# A nanobody against mycobacterial ribonuclease HI

The target is ribonuclease HI from an unclassified Mycobacterium, or possibly one domain of it: MTDVVVIHTDGGCRPNPGPGGWGAVLRMRQHVREMCGGEAGSTSNNRMELTAPIMALEALTRPVSVHLYTDSTYVRNGITQWVAGWERNGWLTAAKQPVKNVDLWQRLQIACARHQVEWFWVKG

The starting binder is a nanobody: EVQLVESGGGVVQPGGSLRLSCVASRIAVSYSNLAWYRQTPGNQRDWLATIARDGTIYYADSVKGRFTVSRDNAKNTVYLQMNSLRPEDTALYYCRDNFHQYWGQGTLVTVSS

The predicted pose of the binder on its target:
């Protein structure tokens, strides 16, 4: 049996853009850890939705299997469709503009690298 | 679309060795976190090893010391060198793009006399 860390994340801001917050609940067996944070300055829903899984994954101190749950369509589409193309073209949109949130996408890739992450897409 | 194709599986005697290959297309292995998994009938896929984009390699305790991962960027290929094979290593072996979540079709390794 391999231990799996189950992570549920959420993030957003109101208004958007505007102040935002993020949260994560990490569970392994009977242990539960809750994490949260906020951004007082101007941020966006998408940035908070990326920040939550980043912070949760960075909190893990050793390589583990992770089942990561998010309701973010933005995170889903990035992971399953967009990031591979952005990596090939130097992080540019079709209109040759810089992709938004490159800093967080790259940080997420690094945070995922040491773990066995499987993403689960849930309804918001 | 990203594709991962495993090869190198076959039948080998206990104590033997095999080298598996995972050839990627439409992604560069040098920019990806590629992992090896295996699956026995009726069980979930077990993680074996990951080579991260920066070249760092992580191994599961169950295979550390017997399996070695390597990467050849020019051939866009990741390898799994399996030594000292045991009947318990009999499984379907998969390559996975750990971030983009693409799976290969798998290559069968059978360890038996």
């Amino acid at each position: 049996m391999t231990d799996v860390v189950v992570i549920h994340t959420d993030g957003g801001c109101r208004p958007n853009p505007g102040p935002g917050g993020w949260g994560a609940v990490l569970r392994m067996r009977q242990h539960v850890r809750e994490m949260c944070g906020g951004e007082a300055g101007s941020t966006s829903n998408n940035r908070m939705e990326l920040t939550a899984p980043i912070m949760a994954l960075e909190a893990l101190t050793r390589p583990v299997s992770v089942h990561l749950y998010t309701d973010s369509t933005y995170v889903r589409n990035g992971i399953t469709q967009w990031v591979a193309g952005w990596e090939r073209n130097g992080w540019l949109t079709a209109a040759k503009q810089p992709v938004k949130n490159v800093d967080l996408w790259q940080r997420l890739q690094i945070a995922c690298a040491r773990h066995q992450v499987e993403w689960f897409w849930v309804k918001g | 679309e990203v594709q991962l194709v495993e090869s190198g599986g076959g039948v080998v005697q206990p104590g033997g060795s095999l080298r598996l290959s995972c050839v990627a297309s439409r992604i560069a292995v040098s920019y990806s976190n590629l992992a090896w998994y295996r699956q026995t009938p009726g069980n979930q896929r077990d993680w074996l090893a990951t080579i991260a984009r920066d070249g760092t390699i992580y191994y599961a305790d169950s295979v550390k010391g017997r399996f070695t991962v390597s990467r050849d960027n020019a051939k866009n290929t990741v390898y799994l060198q399996m030594n000292s094979l045991r009947p318990e290593d009999t499984a379907l072996y998969y390559c996975r793009d750990n971030f983009h979540q693409y799976w290969g079709q798998g290559t069968l390794v059978t360890v038996s006399s």

The site is mostly helical. It includes the target's nonpolar I79, V83, L108, C112 and A113 and its polar E87, R88 and Q109, along with a strand carrying Q116 and V117. Numbering is sequential along each chain and follows no antibody scheme.

Each round makes replacements in the parent, the best binder so far. All structures and effects on binding are computed, and none has been tested by experiment.

## The CDR loops against the helices and strand

Round 1 changes R to H at position 53 in CDR2 and R to M at position 96 in CDR3. These arginines hydrogen-bond to target Q109 and the backbone of target V117, respectively. The prediction is that the pair weakens binding. The variant has no reliable placement on the target, so lost hydrogen bonds are only a possible cause. The parent stays.

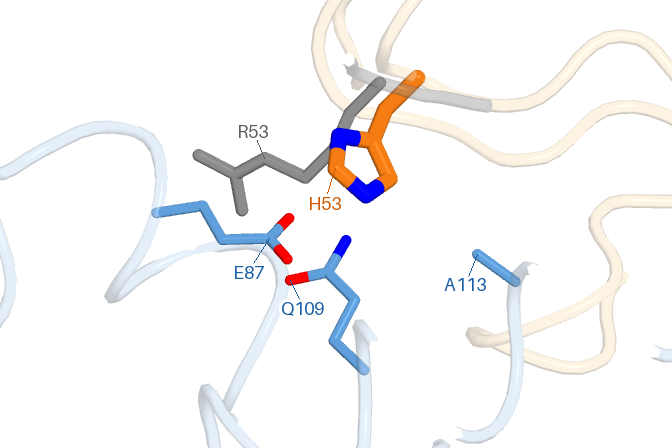
R to H at position 53 is shown near target E87, Q109 and A113, with the old side chain gray, the new one orange and the target blue. Here and below, any dashes link polar atoms that lie close in one sampled model; the text follows the consensus of the predictions, so the two can differ.

Round 2 changes Y to V at position 31 in CDR1 and R to E at position 53. Y31 grazes target E87 and Q109, while R53 bonds to the latter. In the model, the binder becomes far less sticky, and both replacements are dropped. Its position is uncertain, though a new negative charge may sit poorly near target E87.

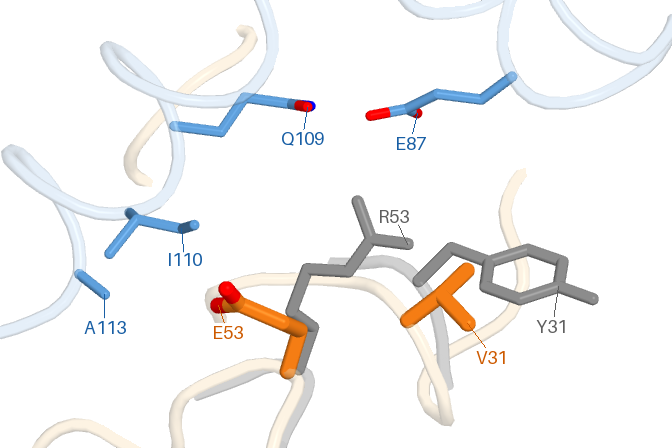
Y to V at position 31 and R to E at position 53 appear with target E87, Q109 and I110.

Round 3 changes R to H at position 26 in CDR1 and A to M at position 52 in CDR2. R26 bonds through its backbone to target R88, and A52 lightly brushes target A113. If both are replaced, the binder is expected to bind far worse, so the parent stays. No dependable complex emerges; methionine may need more room than alanine leaves.

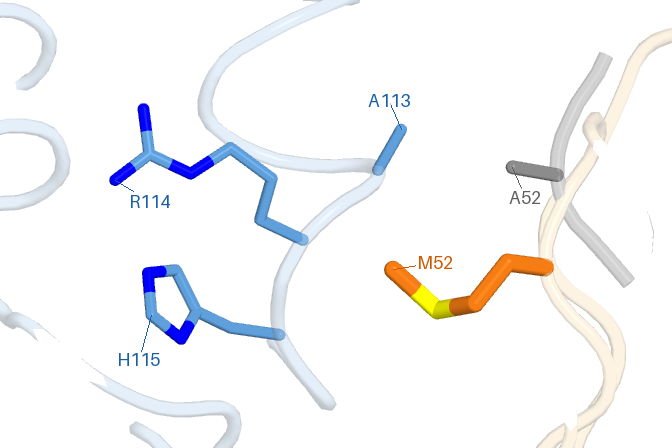
A to M at position 52 appears with target A113, R114 and H115.

Round 4 changes R to M at position 96 and F to K at position 99, both in CDR3. R96 bonds to the target's strand, and F99 rests against target I79, V83, L108, Q109 and C112. The pair renders the binder far less potent in predicted binding and is discarded. The geometry is unresolved, but putting a charge into this largely greasy patch is plausibly costly.

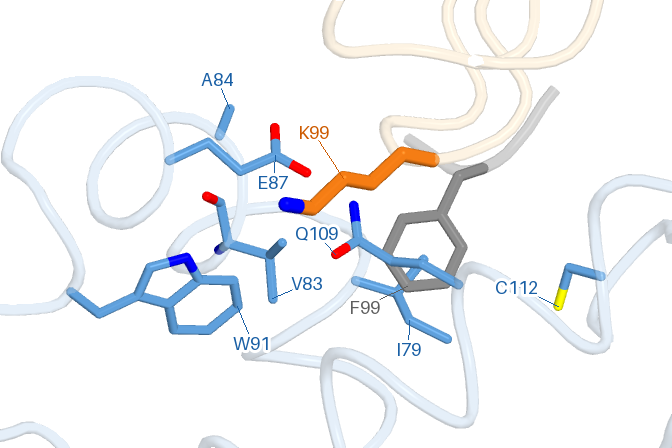
F to K at position 99 is overlaid on the parent's pose, among target I79, V83, Q109 and C112.

Round 5 changes R to I at position 26 and Y to R at position 58 in CDR2. R26 has its backbone bond to target R88, and Y58 lies against target A113 and R114. With these in place, the binder is predicted to fall far short of the parent, which stays. No trustworthy structure is available, but the new arginine might repel target R114.

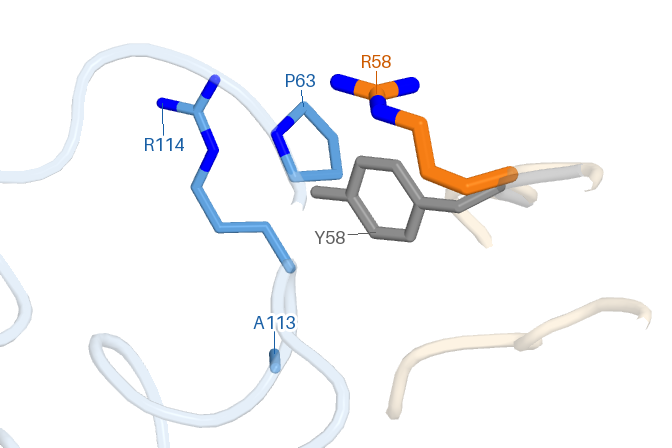
Y to R at position 58 is overlaid on the parent's pose, beside target P63, A113 and R114.

Round 6 changes N to D at position 33 in CDR1 and F to L at position 99. N33 touches target A113, and F99 occupies the nonpolar patch. The expectation is much weaker binding, and neither is kept. The model cannot place this variant with confidence. Leucine may fill the patch less fully, and aspartate may be costly to bury against alanine.

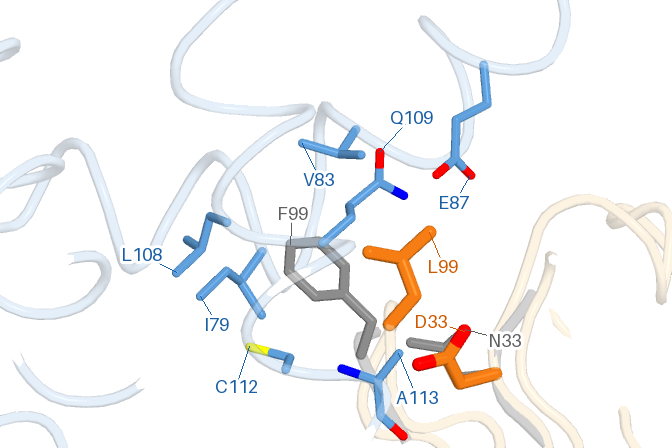
N to D at position 33 and F to L at position 99 are overlaid on the parent's pose, with target I79, V83, C112 and A113.

Round 7 changes Y to T at position 31 and Y to A at position 58. The first ring skims target E87 and Q109, and the second covers target A113 and R114. In the model, the binder becomes less sticky, so the parent stays. Its placement is doubtful, but alanine probably cannot supply the packing surface of Y58.

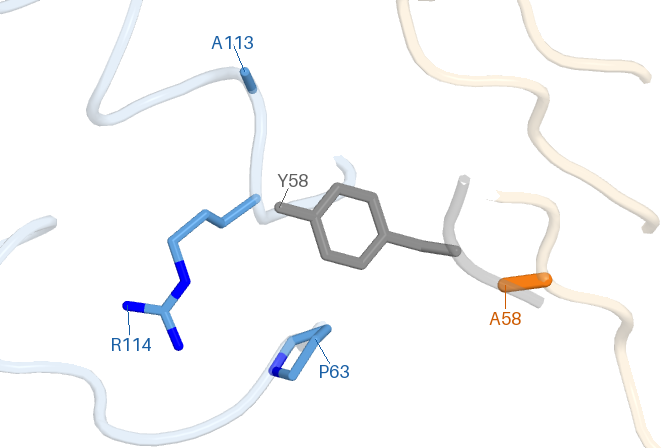
Y to A at position 58 appears with target P63, A113 and R114.

Round 8 changes T to N at position 50 in CDR2 and N to L at position 98 in CDR3. T50 just reaches target A113, and N98 bonds to the backbone of target H115. If these replacements are made, predicted binding is far worse, and both are dropped. Leucine's side chain cannot hydrogen-bond, but without a reliable complex the cause remains open.

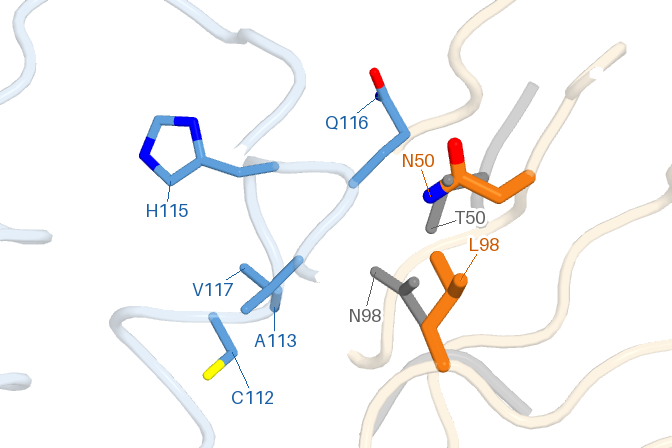
T to N at position 50 and N to L at position 98 appear with target A113, H115 and Q116.

## The rim and the nonpolar patch

Round 9 changes A to T at position 28 in CDR1 and D to N at position 54 in CDR2. Neither old residue touches the target consistently. The pair renders the binder more potent in predicted binding, and this design becomes the parent. N54 now rests on target I110, framework Y37 gains a hydrogen bond to target Q116, and T28 has no lasting contact. A neutral amide probably suits an isoleucine neighbour better than a carboxylate does, although neither replacement is tested alone.

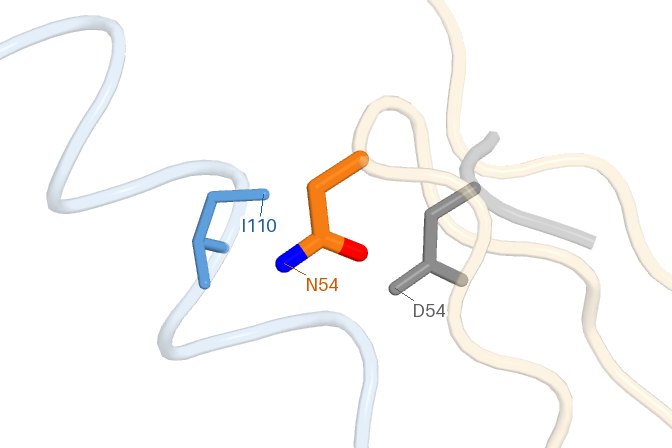
D to N at position 54 appears with target I110.

Round 10 changes F to L at position 99 and H to Y at position 100. In this parent, F99 also reaches target W105, while H100 lies on target V83 and A84 and bonds to E87. With both in place, the binder is predicted to underperform the parent, which stays.

L99 loses target W105 and C112. Y100 loses target V83, keeps A84 and E87, and adds a bond to the A84 backbone. The binder shifts, and CDR1 gains contacts at target E87 and R88 while losing others at Q109 and A113. Poorer filling of the patch may outweigh the gains.

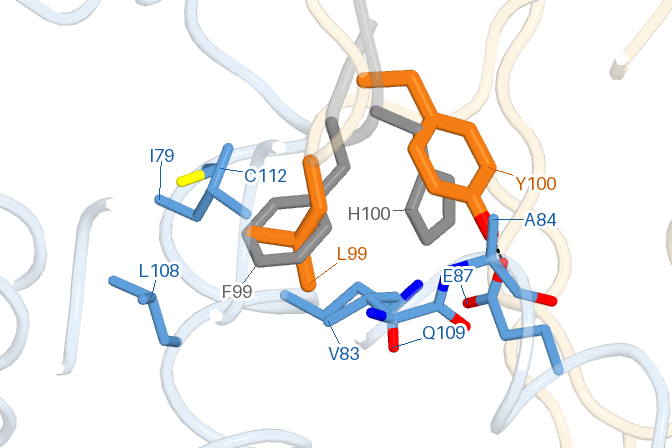
F to L at position 99 and H to Y at position 100 appear with target V83, A84, E87 and C112.

Round 11 changes A to T at position 52 and F to Y at position 99. A52 grazes target A113, and F99 fills the patch. The prediction is that binding weakens greatly, so neither is kept. The binder moves, leaving Y99 against target V102 and T52 just reaching target L92. Bonds from binder Y31, Y37 and R53 to target Q109, Q116 and E87, respectively, disappear. Perhaps the patch cannot accommodate a hydroxyl, or position 52 a branched side chain.

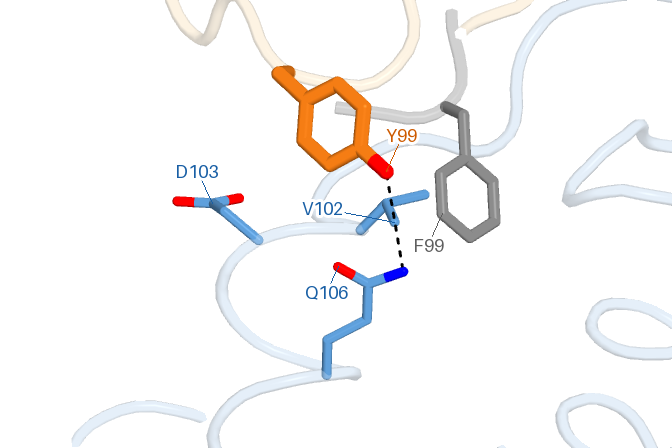
F to Y at position 99 appears with target V102, D103 and Q106, with the parent overlaid on the new pose.

Round 12 changes R to H at position 53 and F to T at position 99. Here R53 forms a salt bridge with target E87, bonds to Q109 and lies against Q109 and I110, while F99 sits in the patch. In the model, the binder becomes far less sticky, and the parent stays. The complex is poorly defined; threonine is probably too small and polar to replace the ring.

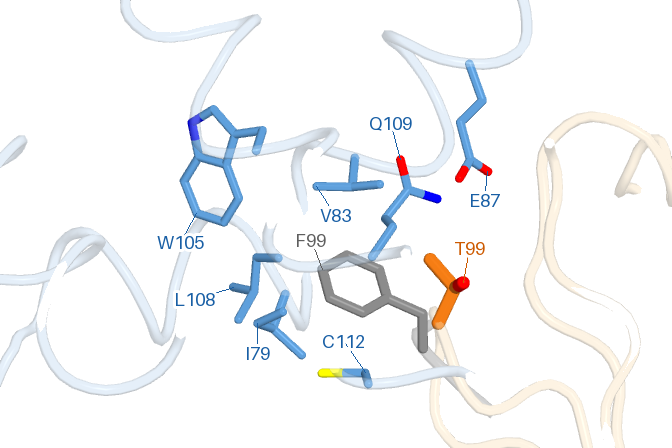
F to T at position 99 appears with target I79, V83, W105, L108 and C112.

## Around target E87 and Q109

Round 13 changes Y to S at position 31 and R to S at position 53. Y31 leans on target E87 and bonds through its backbone to Q109, while R53 engages target E87, Q109 and I110. If both are replaced, the binder is expected to bind better, and the serines are carried forward.

S31 keeps the backbone bond, which needs no ring. S53 only brushes target Q109 and I110, and the salt bridge is gone. These contacts do not explain the gain, though smaller side chains may ease crowding.

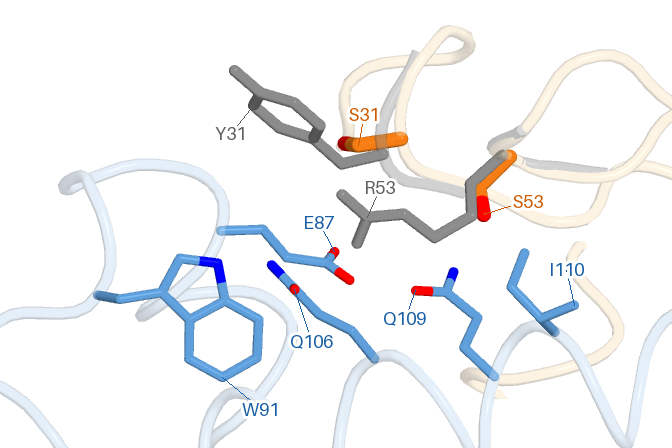
Y to S at position 31 and R to S at position 53 appear with target E87, Q109 and I110.

Round 14 changes N to V at position 98 and H to G at position 100. By now N98 has no stable contact, while H100 still lies on target V83 and A84 and bonds to E87. The pair renders the binder more potent in computed binding, giving a new parent.

V98 lightly touches target C112 and H115, and G100 skims target I79, V83 and E87. The firmer new contacts are in CDR1, where I27 settles against target E87 and T28 bonds to the backbones of target E87 and R88. Removing the histidine may let that loop approach, although valine could also contribute.

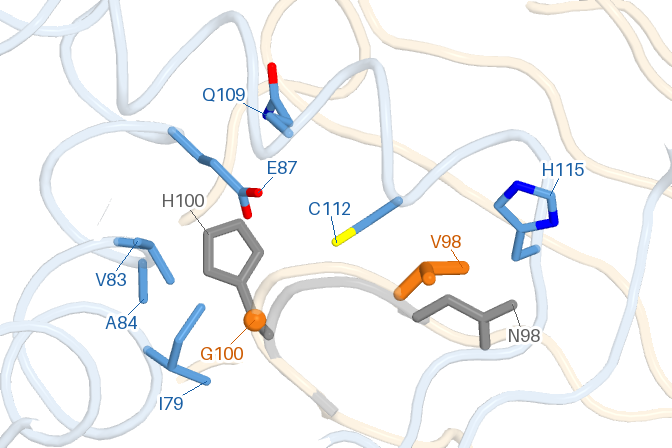
N to V at position 98 and H to G at position 100 appear with target V83, E87, C112 and H115.

Round 15 changes S to K at position 32 in CDR1 and F to M at position 99. S32 touches and hydrogen-bonds to target E87, and the patch around F99 now includes target W91. With these in place, the binder is predicted to trail the parent by a wide margin, and both are dropped. No reliable arrangement emerges. Lysine may be too long despite its complementary charge, and flexible methionine may fit less snugly than a ring.

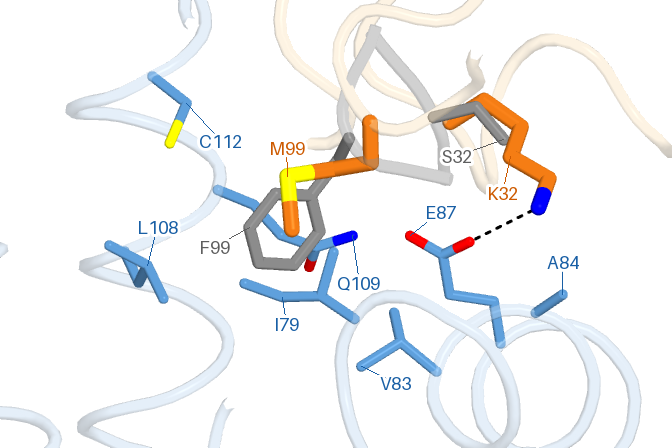
S to K at position 32 and F to M at position 99 appear with target V83, E87, L108 and C112.

Round 16 changes R to Q at position 26 and F to L at position 99. R26 sits near the similarly charged target R88, and F99 fills the patch. The expectation is much weaker binding, so the parent stays.

Q26 bonds through its backbone to target R88, and binder S31, T50 and V98 gain contacts with target W91, A113 and C112, respectively. L99, however, again loses target W105 and C112. That lost packing may cost more than removing the charge repulsion returns.

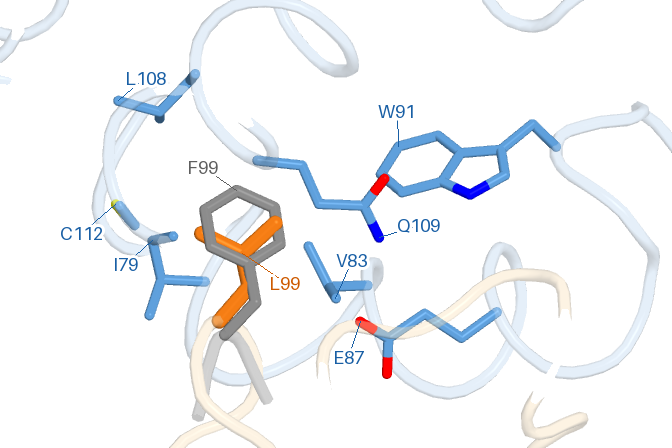
F to L at position 99 appears with target I79, V83, W91, L108 and C112.

## The whole interface

The best design comes from round 14 and is predicted to bind far better than the start. It carries T28, S31, S53, N54, V98 and G100.

Its sequence is: EVQLVESGGGVVQPGGSLRLSCVASRITVSSSNLAWYRQTPGNQRDWLATIASNGTIYYADSVKGRFTVSRDNAKNTVYLQMNSLRPEDTALYYCRDVFGQYWGQGTLVTVSS

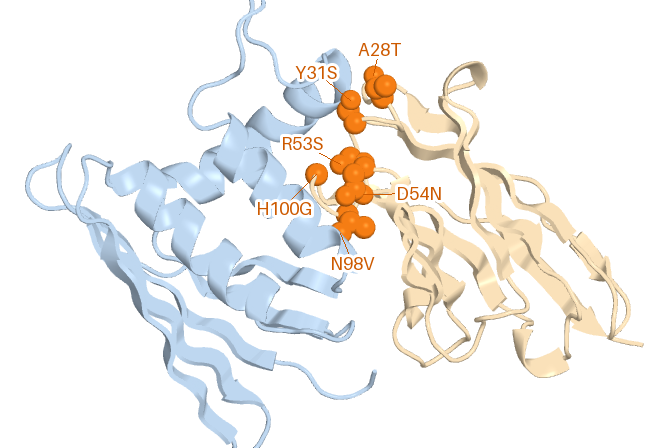
The final complex shows the target in pale blue and the binder in pale orange, with side chains that differ from the start as orange spheres.

The predictions favor phenylalanine at binder position 99, against target I79, V83, W91, W105, L108, Q109 and C112. Every design replacing it fares worse, though each also carries a second replacement. With the same caveat, they favor tyrosine at 58 over target A113 and R114, and a small alanine at 52. Framework aromatics Y37 and W47 add contact with target Q116.

Around these, the models prefer compact, neutral side chains on the binder: T28, S31, S32 and N33 hydrogen-bond around target E87 and Q109, partly through backbone atoms, while S53 meets target Q109 and N54 meets I110. Valine at 98 and glycine at 100 are favored as a pair. The predictions argue against new charges at 32, 33, 58 or 99, an acid at 53, extra bulk at 52, and trading the phenylalanine's fit for more contacts at the rim.